Editing an antibody against a bacterial sorting domain

Our starting design is an antibody Fv that sits against strands and loops of its target, a bacterial secretion system C-terminal sorting domain-containing protein. Every structure and binding outcome here is computed rather than measured.

The target: MSGIKVYPNPAQTQFTVTGITENSNITVTDMMGKVVYQTTSTTANQIQINATNWAKGLYIVQVKGNQSSTALKIIKK

The starting design: VH: EVQLVESGGGLVQPGGSLRLSCAASGFTLYKYFLHWVRQAPGKGLEWLGEILPRFGFTDYADSVKGRFTISADTSKNTAYLQMNSLRAEDTAVYYCARSDIEDDEEPMDYWGQGTLVTVSS VL: DIQMTQSPSSLSASVGDRVTITCRASQDVDDDLAWYQQKPGKAPKLLIYSADTLESGVPSRFSGSGSGTDFTLTISSLQPEDFATYYCQQIDSTYITFGQGTKVEIK

Numbering runs sequentially along each chain, not by an antibody scheme. Heavy-chain F33, F55, F57 and I101 cover a largely hydrophobic target surface that includes M31, L58 and I60, while heavy-chain R54 hydrogen-bonds to the backbone of target M31 and M32. Two target lysines form salt bridges: K73 with heavy-chain E50 and E105, and K77 with light-chain D30 and D92.

We begin with heavy-chain M108F, and the predicted interaction matches that of the starting design. Neither side chain at this CDR-H3 position keeps in contact with the target, which probably explains the indifference. The start remains the best design so far.

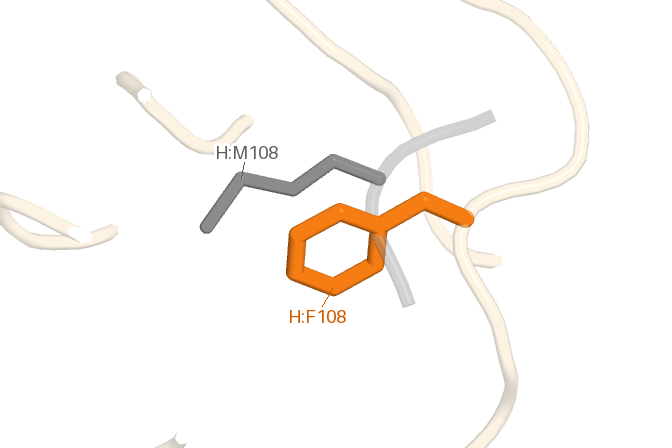
Heavy-chain M108F has no target residue close enough to draw; in these close-ups, old side chains are gray, new ones orange and target residues blue. Dashes in these pictures mark polar contacts in a single prediction; only those that persist from model to model count as bonds in the text.

Heavy-chain R54S makes the predicted interaction much weaker. The arginine, in CDR-H2, bonds to the backbone of target M31 and M32, and serine is apparently too short to reach. Heavy-chain F55 also loses its backbone hydrogen bond to target Q62, so the arginine may steady its neighbor too.

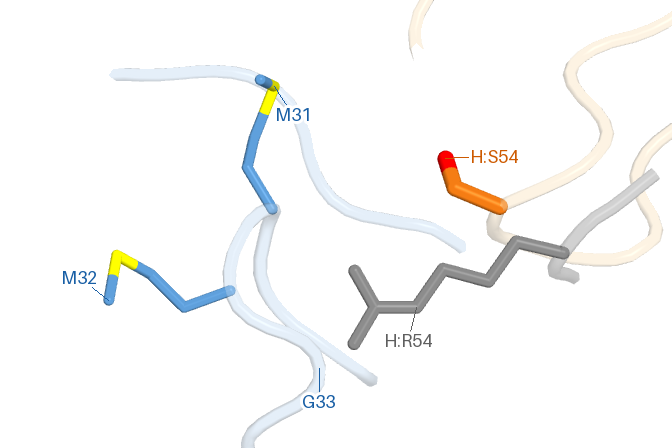
Heavy-chain R54S beside target M31, M32 and G33.

With heavy-chain F33Y, the modelled complex appears far less stable. This CDR-H1 phenylalanine rests against target L58. Tyrosine adds only a hydroxyl, yet the mutant cannot be placed reliably on the target. Perhaps there is no room for it, though without a dependable structure that is a guess.

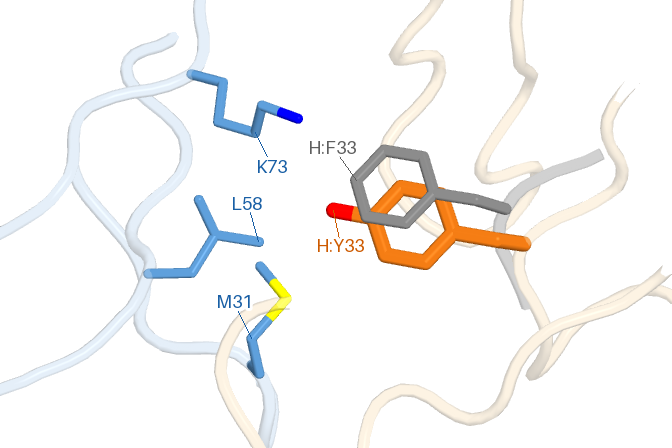
Heavy-chain F33Y with target M31, L58 and K73.

After heavy-chain F55D+I101V and light-chain S93E, the predicted affinity is much lower. Aspartate keeps target I60 and the Q62 backbone bond but gives up the ring's contacts with T29 and M31. Valine still meets target M31, and glutamate reaches N9. Light-chain D92 loses its salt bridge, although heavy-chain L52 and R54 gain contacts. A charge against a hydrophobic surface is a plausible culprit, but we cannot separate the edits.

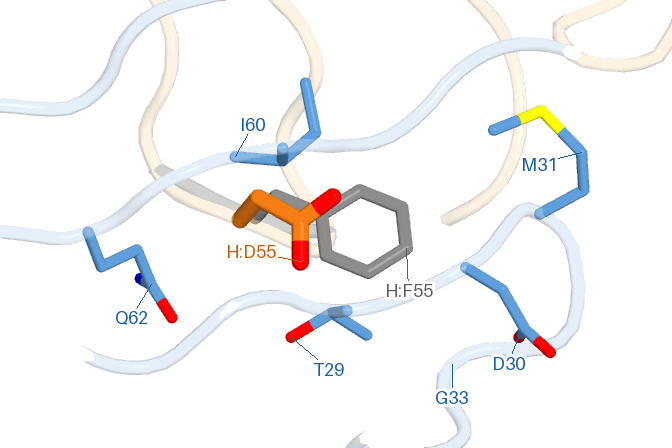
Heavy-chain F55D with target T29, M31, I60 and Q62.

Now take light-chain D92S, which is predicted to match the best design so far. In CDR-L3, the salt bridge to target K77 becomes a hydrogen bond to the same lysine. This position seems not to need a charge. A tie is not carried forward.

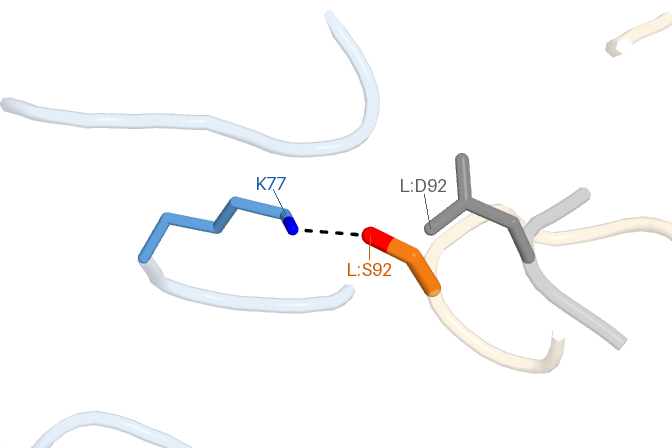
Light-chain D92S beside target K77.

Carrying heavy-chain F55I+D104Y, the binder forms an interaction predicted to be about as strong as before. Isoleucine retains only target I60. The CDR-H3 tyrosine keeps the aspartate's contact with target G57, adds I75 and hydrogen-bonds to the K76 backbone, while heavy-chain R54 settles against target M32. Gains may be offsetting losses, so we cannot call either edit neutral.

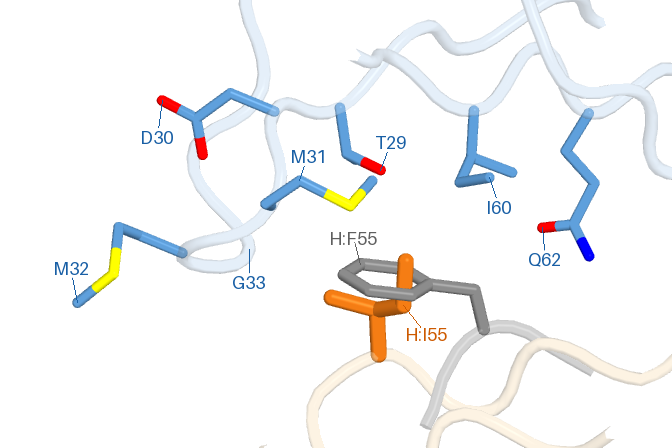
Heavy-chain F55I with target T29, M31, I60 and Q62.

Heavy-chain R54S with light-chain D92M greatly weakens the predicted interaction. Serine again loses the backbone bonds. Methionine only grazes target P10, I75 and K77, and both light-chain D92's and D30's salt bridges to K77 disappear. Since R54S alone does large damage, we learn little about the methionine.

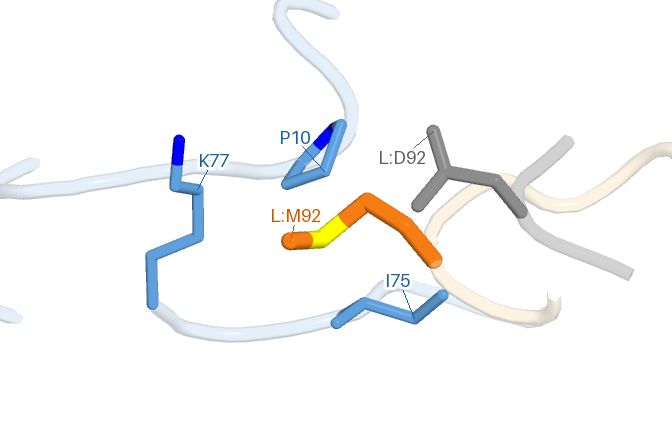
Light-chain D92M with target P10, I75 and K77.

With light-chain S93D+T94D, the modelled complex appears about as stable as the best design so far. The serine has no lasting contact, and the threonine just brushes target N9 and K73. Both aspartates stay at that fringe without forming a salt bridge. Merely putting acids near a lysine seems to earn nothing.

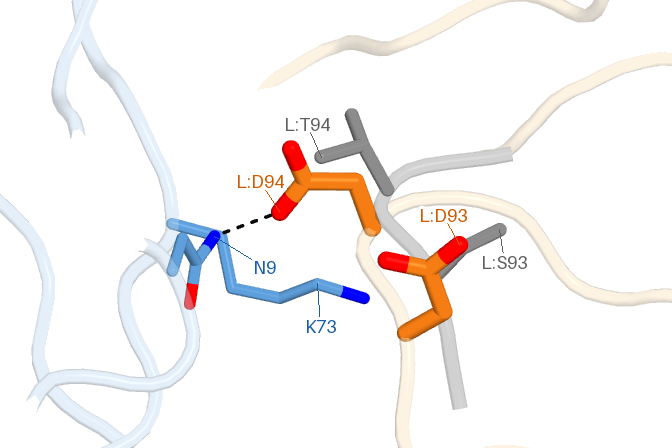
Light-chain S93D+T94D near target N9 and K73.

After heavy-chain E50A+F55I+F57W, the expected affinity falls sharply, and no trustworthy arrangement of the complex emerges. Alanine cannot form the salt bridge to target K73, isoleucine removes one ring, and tryptophan enlarges the ring that lies across target I60, A71, L72 and K73. Any of these CDR-H2 edits could contribute.

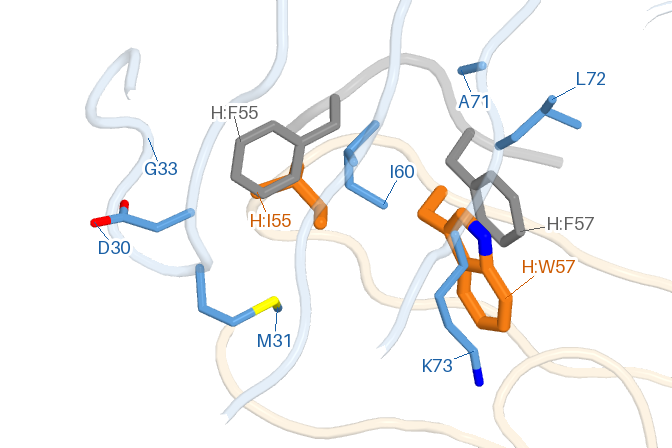
Heavy-chain F55I+F57W with target M31, I60, A71, L72 and K73.

Next comes heavy-chain R54F+I101V with light-chain S93N, predicted to do far worse than the best design so far. Phenylalanine touches target M31 but cannot donate the arginine's hydrogen bonds. Valine meets target M31 and L58, and asparagine skims N9 and K73. Heavy-chain F55's backbone bond and light-chain D92's salt bridge both go. This fits the result for R54S, though the other edits may share the blame.

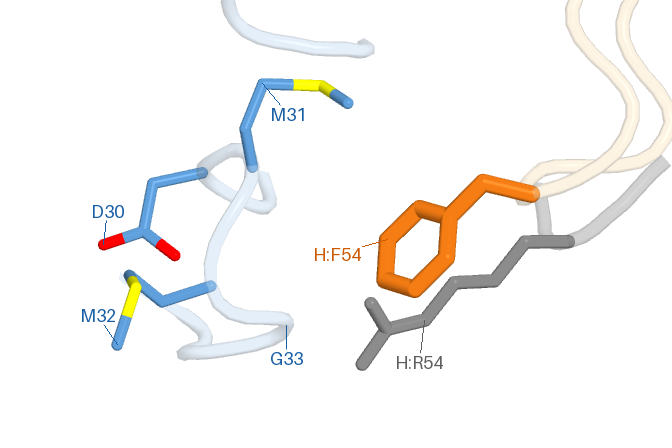
Heavy-chain R54F beside target D30, M31, M32 and G33.

Carrying heavy-chain I101P, the binder forms a stronger predicted interaction. Proline lies against target M31 just as isoleucine does, so the contacts do not explain the gain. Its ring restricts the backbone and may hold CDR-H3 in a suitable shape. This mutant becomes the best design so far, and we build on it.

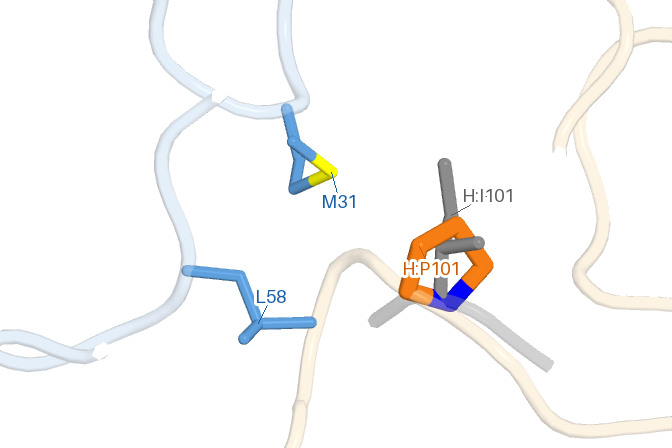
Heavy-chain I101P with target M31 and L58.

Relative to that design, heavy-chain F33E+F57W makes the predicted interaction much weaker. Heavy-chain F33 now sits against target L58 and K73, and F57 still spans I60, A71, L72 and K73. With a charge replacing one ring and a bulkier ring replacing the other, the binding mode becomes uncertain. Either edit could be responsible.

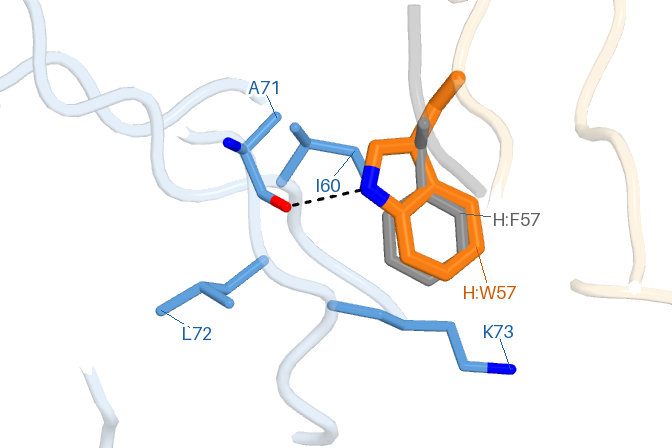
Heavy-chain F57W with target I60, A71, L72 and K73.

With heavy-chain F33W, the modelled complex appears far less stable. Tryptophan keeps the contacts with target L58 and K73, but heavy-chain F55 loses target M31, and light-chain D32 loses a salt bridge it makes to K77 in the best design so far. The larger ring may nudge the binder out of register. Together with F33Y, this suggests a snug site.

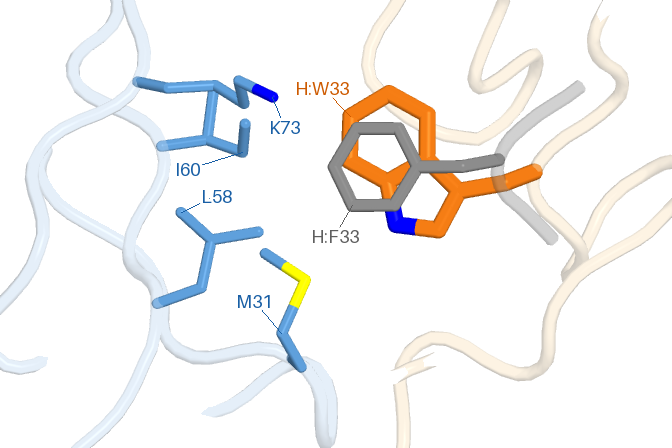
Heavy-chain F33W with target M31, L58, I60 and K73.

After heavy-chain F57Y and light-chain D92Y, the predicted affinity is higher. The heavy-chain tyrosine keeps the phenylalanine's contacts. The light-chain tyrosine trades a salt bridge for packing against target P10 and K77; proline rings and lysine's hydrocarbon stem are both good partners for an aromatic face. Heavy-chain R54 regains its bond to the target M32 backbone, and light-chain T94 closes on target K73. We cannot divide the credit, and both edits carry forward.

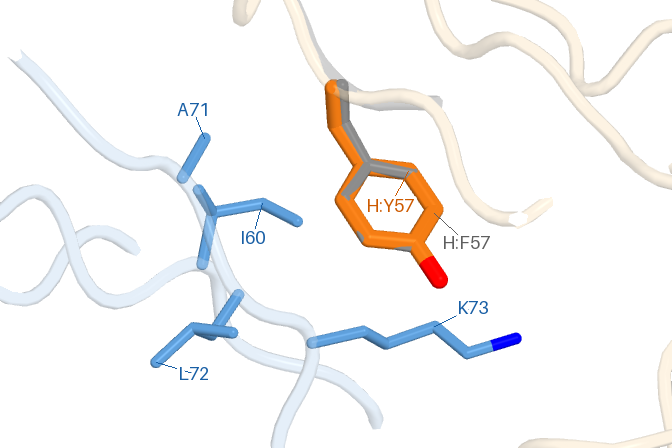
Heavy-chain F57Y with target I60, A71, L72 and K73.

Consider heavy-chain F55Y+E105Q with light-chain Y92I, predicted to underperform the best design so far. Heavy-chain Y55 keeps target T29 and I60 and bonds to the backbone of target D30, but loses M31 and Q62. Heavy-chain R54 loses its backbone bonds as well. Heavy-chain position 105 is by now out of steady contact with either side chain, while the light-chain isoleucine makes only glancing contact. The disturbed CDR-H2 and the missing light-chain ring are both plausible causes.

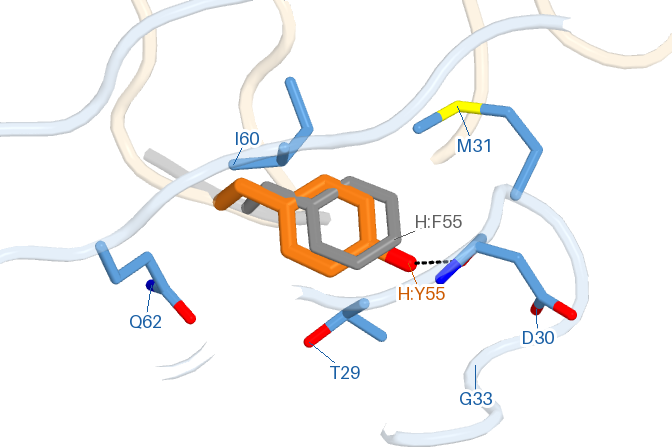
Heavy-chain F55Y with target T29, D30, M31, I60 and Q62.

Carrying heavy-chain R54N+F55L, the binder forms a far weaker predicted interaction. Asparagine can donate hydrogen bonds but apparently lacks the reach, and makes no lasting contact. Leucine keeps target M31 and I60 while losing T29 and the Q62 bond. Again, a large drop accompanies removal of the arginine, although here its neighbor changes too.

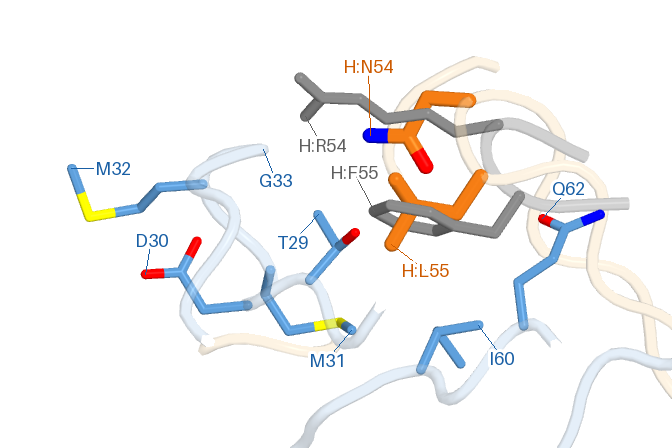
Heavy-chain R54N+F55L with target T29, M31, M32, I60 and Q62.

Light-chain D30E+S93T+T94V makes the predicted interaction stronger. In the best design so far, this CDR-L1 aspartate only brushes target K77; glutamate, one carbon longer, forms a salt bridge. Threonine at 93 stays peripheral, near target P10 and I75. Valine at 94 keeps the contacts with target K73 and I75, offering a methyl in place of a hydroxyl. The salt bridge and the more hydrophobic contact may both help, and all three edits are kept.

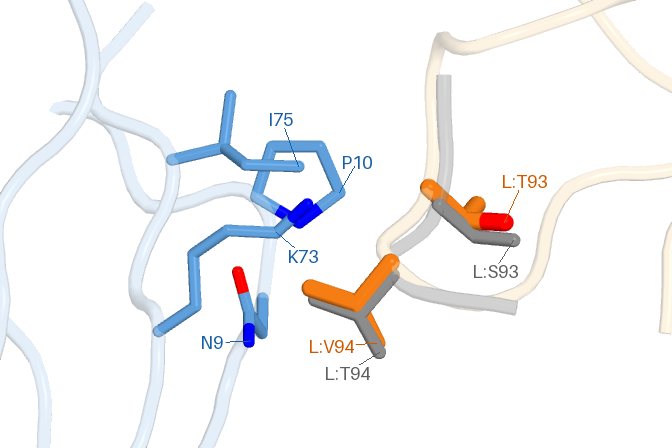
Light-chain S93T+T94V with target N9, P10, K73 and I75.

That gives us the overall best design, carrying heavy-chain F57Y+I101P and light-chain D30E+D92Y+S93T+T94V. It is predicted to bind far better than the start, with a confidently modelled interface.

The final design: VH: EVQLVESGGGLVQPGGSLRLSCAASGFTLYKYFLHWVRQAPGKGLEWLGEILPRFGYTDYADSVKGRFTISADTSKNTAYLQMNSLRAEDTAVYYCARSDPEDDEEPMDYWGQGTLVTVSS VL: DIQMTQSPSSLSASVGDRVTITCRASQDVEDDLAWYQQKPGKAPKLLIYSADTLESGVPSRFSGSGSGTDFTLTISSLQPEDFATYYCQQIYTVYITFGQGTKVEIK

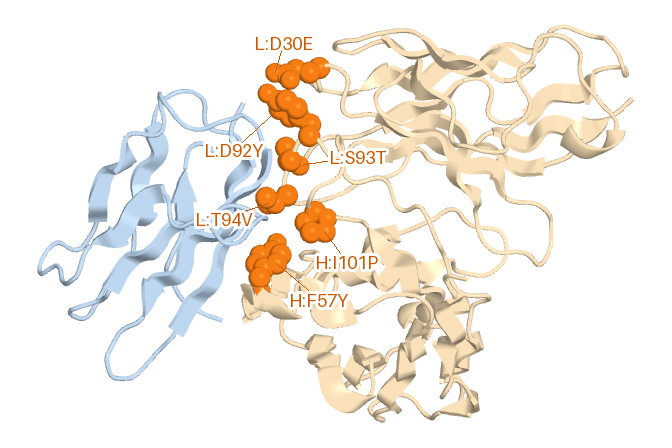
The whole final complex, with the target pale blue, the binder pale orange and side chains that differ from the start as orange spheres.

So what does this target want? The predictions favor aromatic rings of the right size over its hydrophobic surface: heavy-chain F33 against target L58, heavy-chain F55 over target T29, M31 and I60, and tyrosine or phenylalanine at heavy-chain 57 along target I60, A71, L72 and K73. They favor arginine at heavy-chain 54, reaching the backbone around target M31, and proline at heavy-chain 101, the only edit to give a gain on its own.

At the target's lysines, the favored design combines charge with packing. Heavy-chain E50 pairs with target K73, while light-chain V94 lies against K73 and I75. Light-chain E30 and D32 pair with target K77, while light-chain Y92 covers K77 and P10.

The predictions argue most clearly against replacing heavy-chain R54 or enlarging heavy-chain F33. Aspartate at heavy-chain 55, tryptophan at heavy-chain 57 and loss of heavy-chain E50 also look risky, though we see them only alongside other edits. And adding acids at the fringe, where they find no partner, brings no predicted benefit.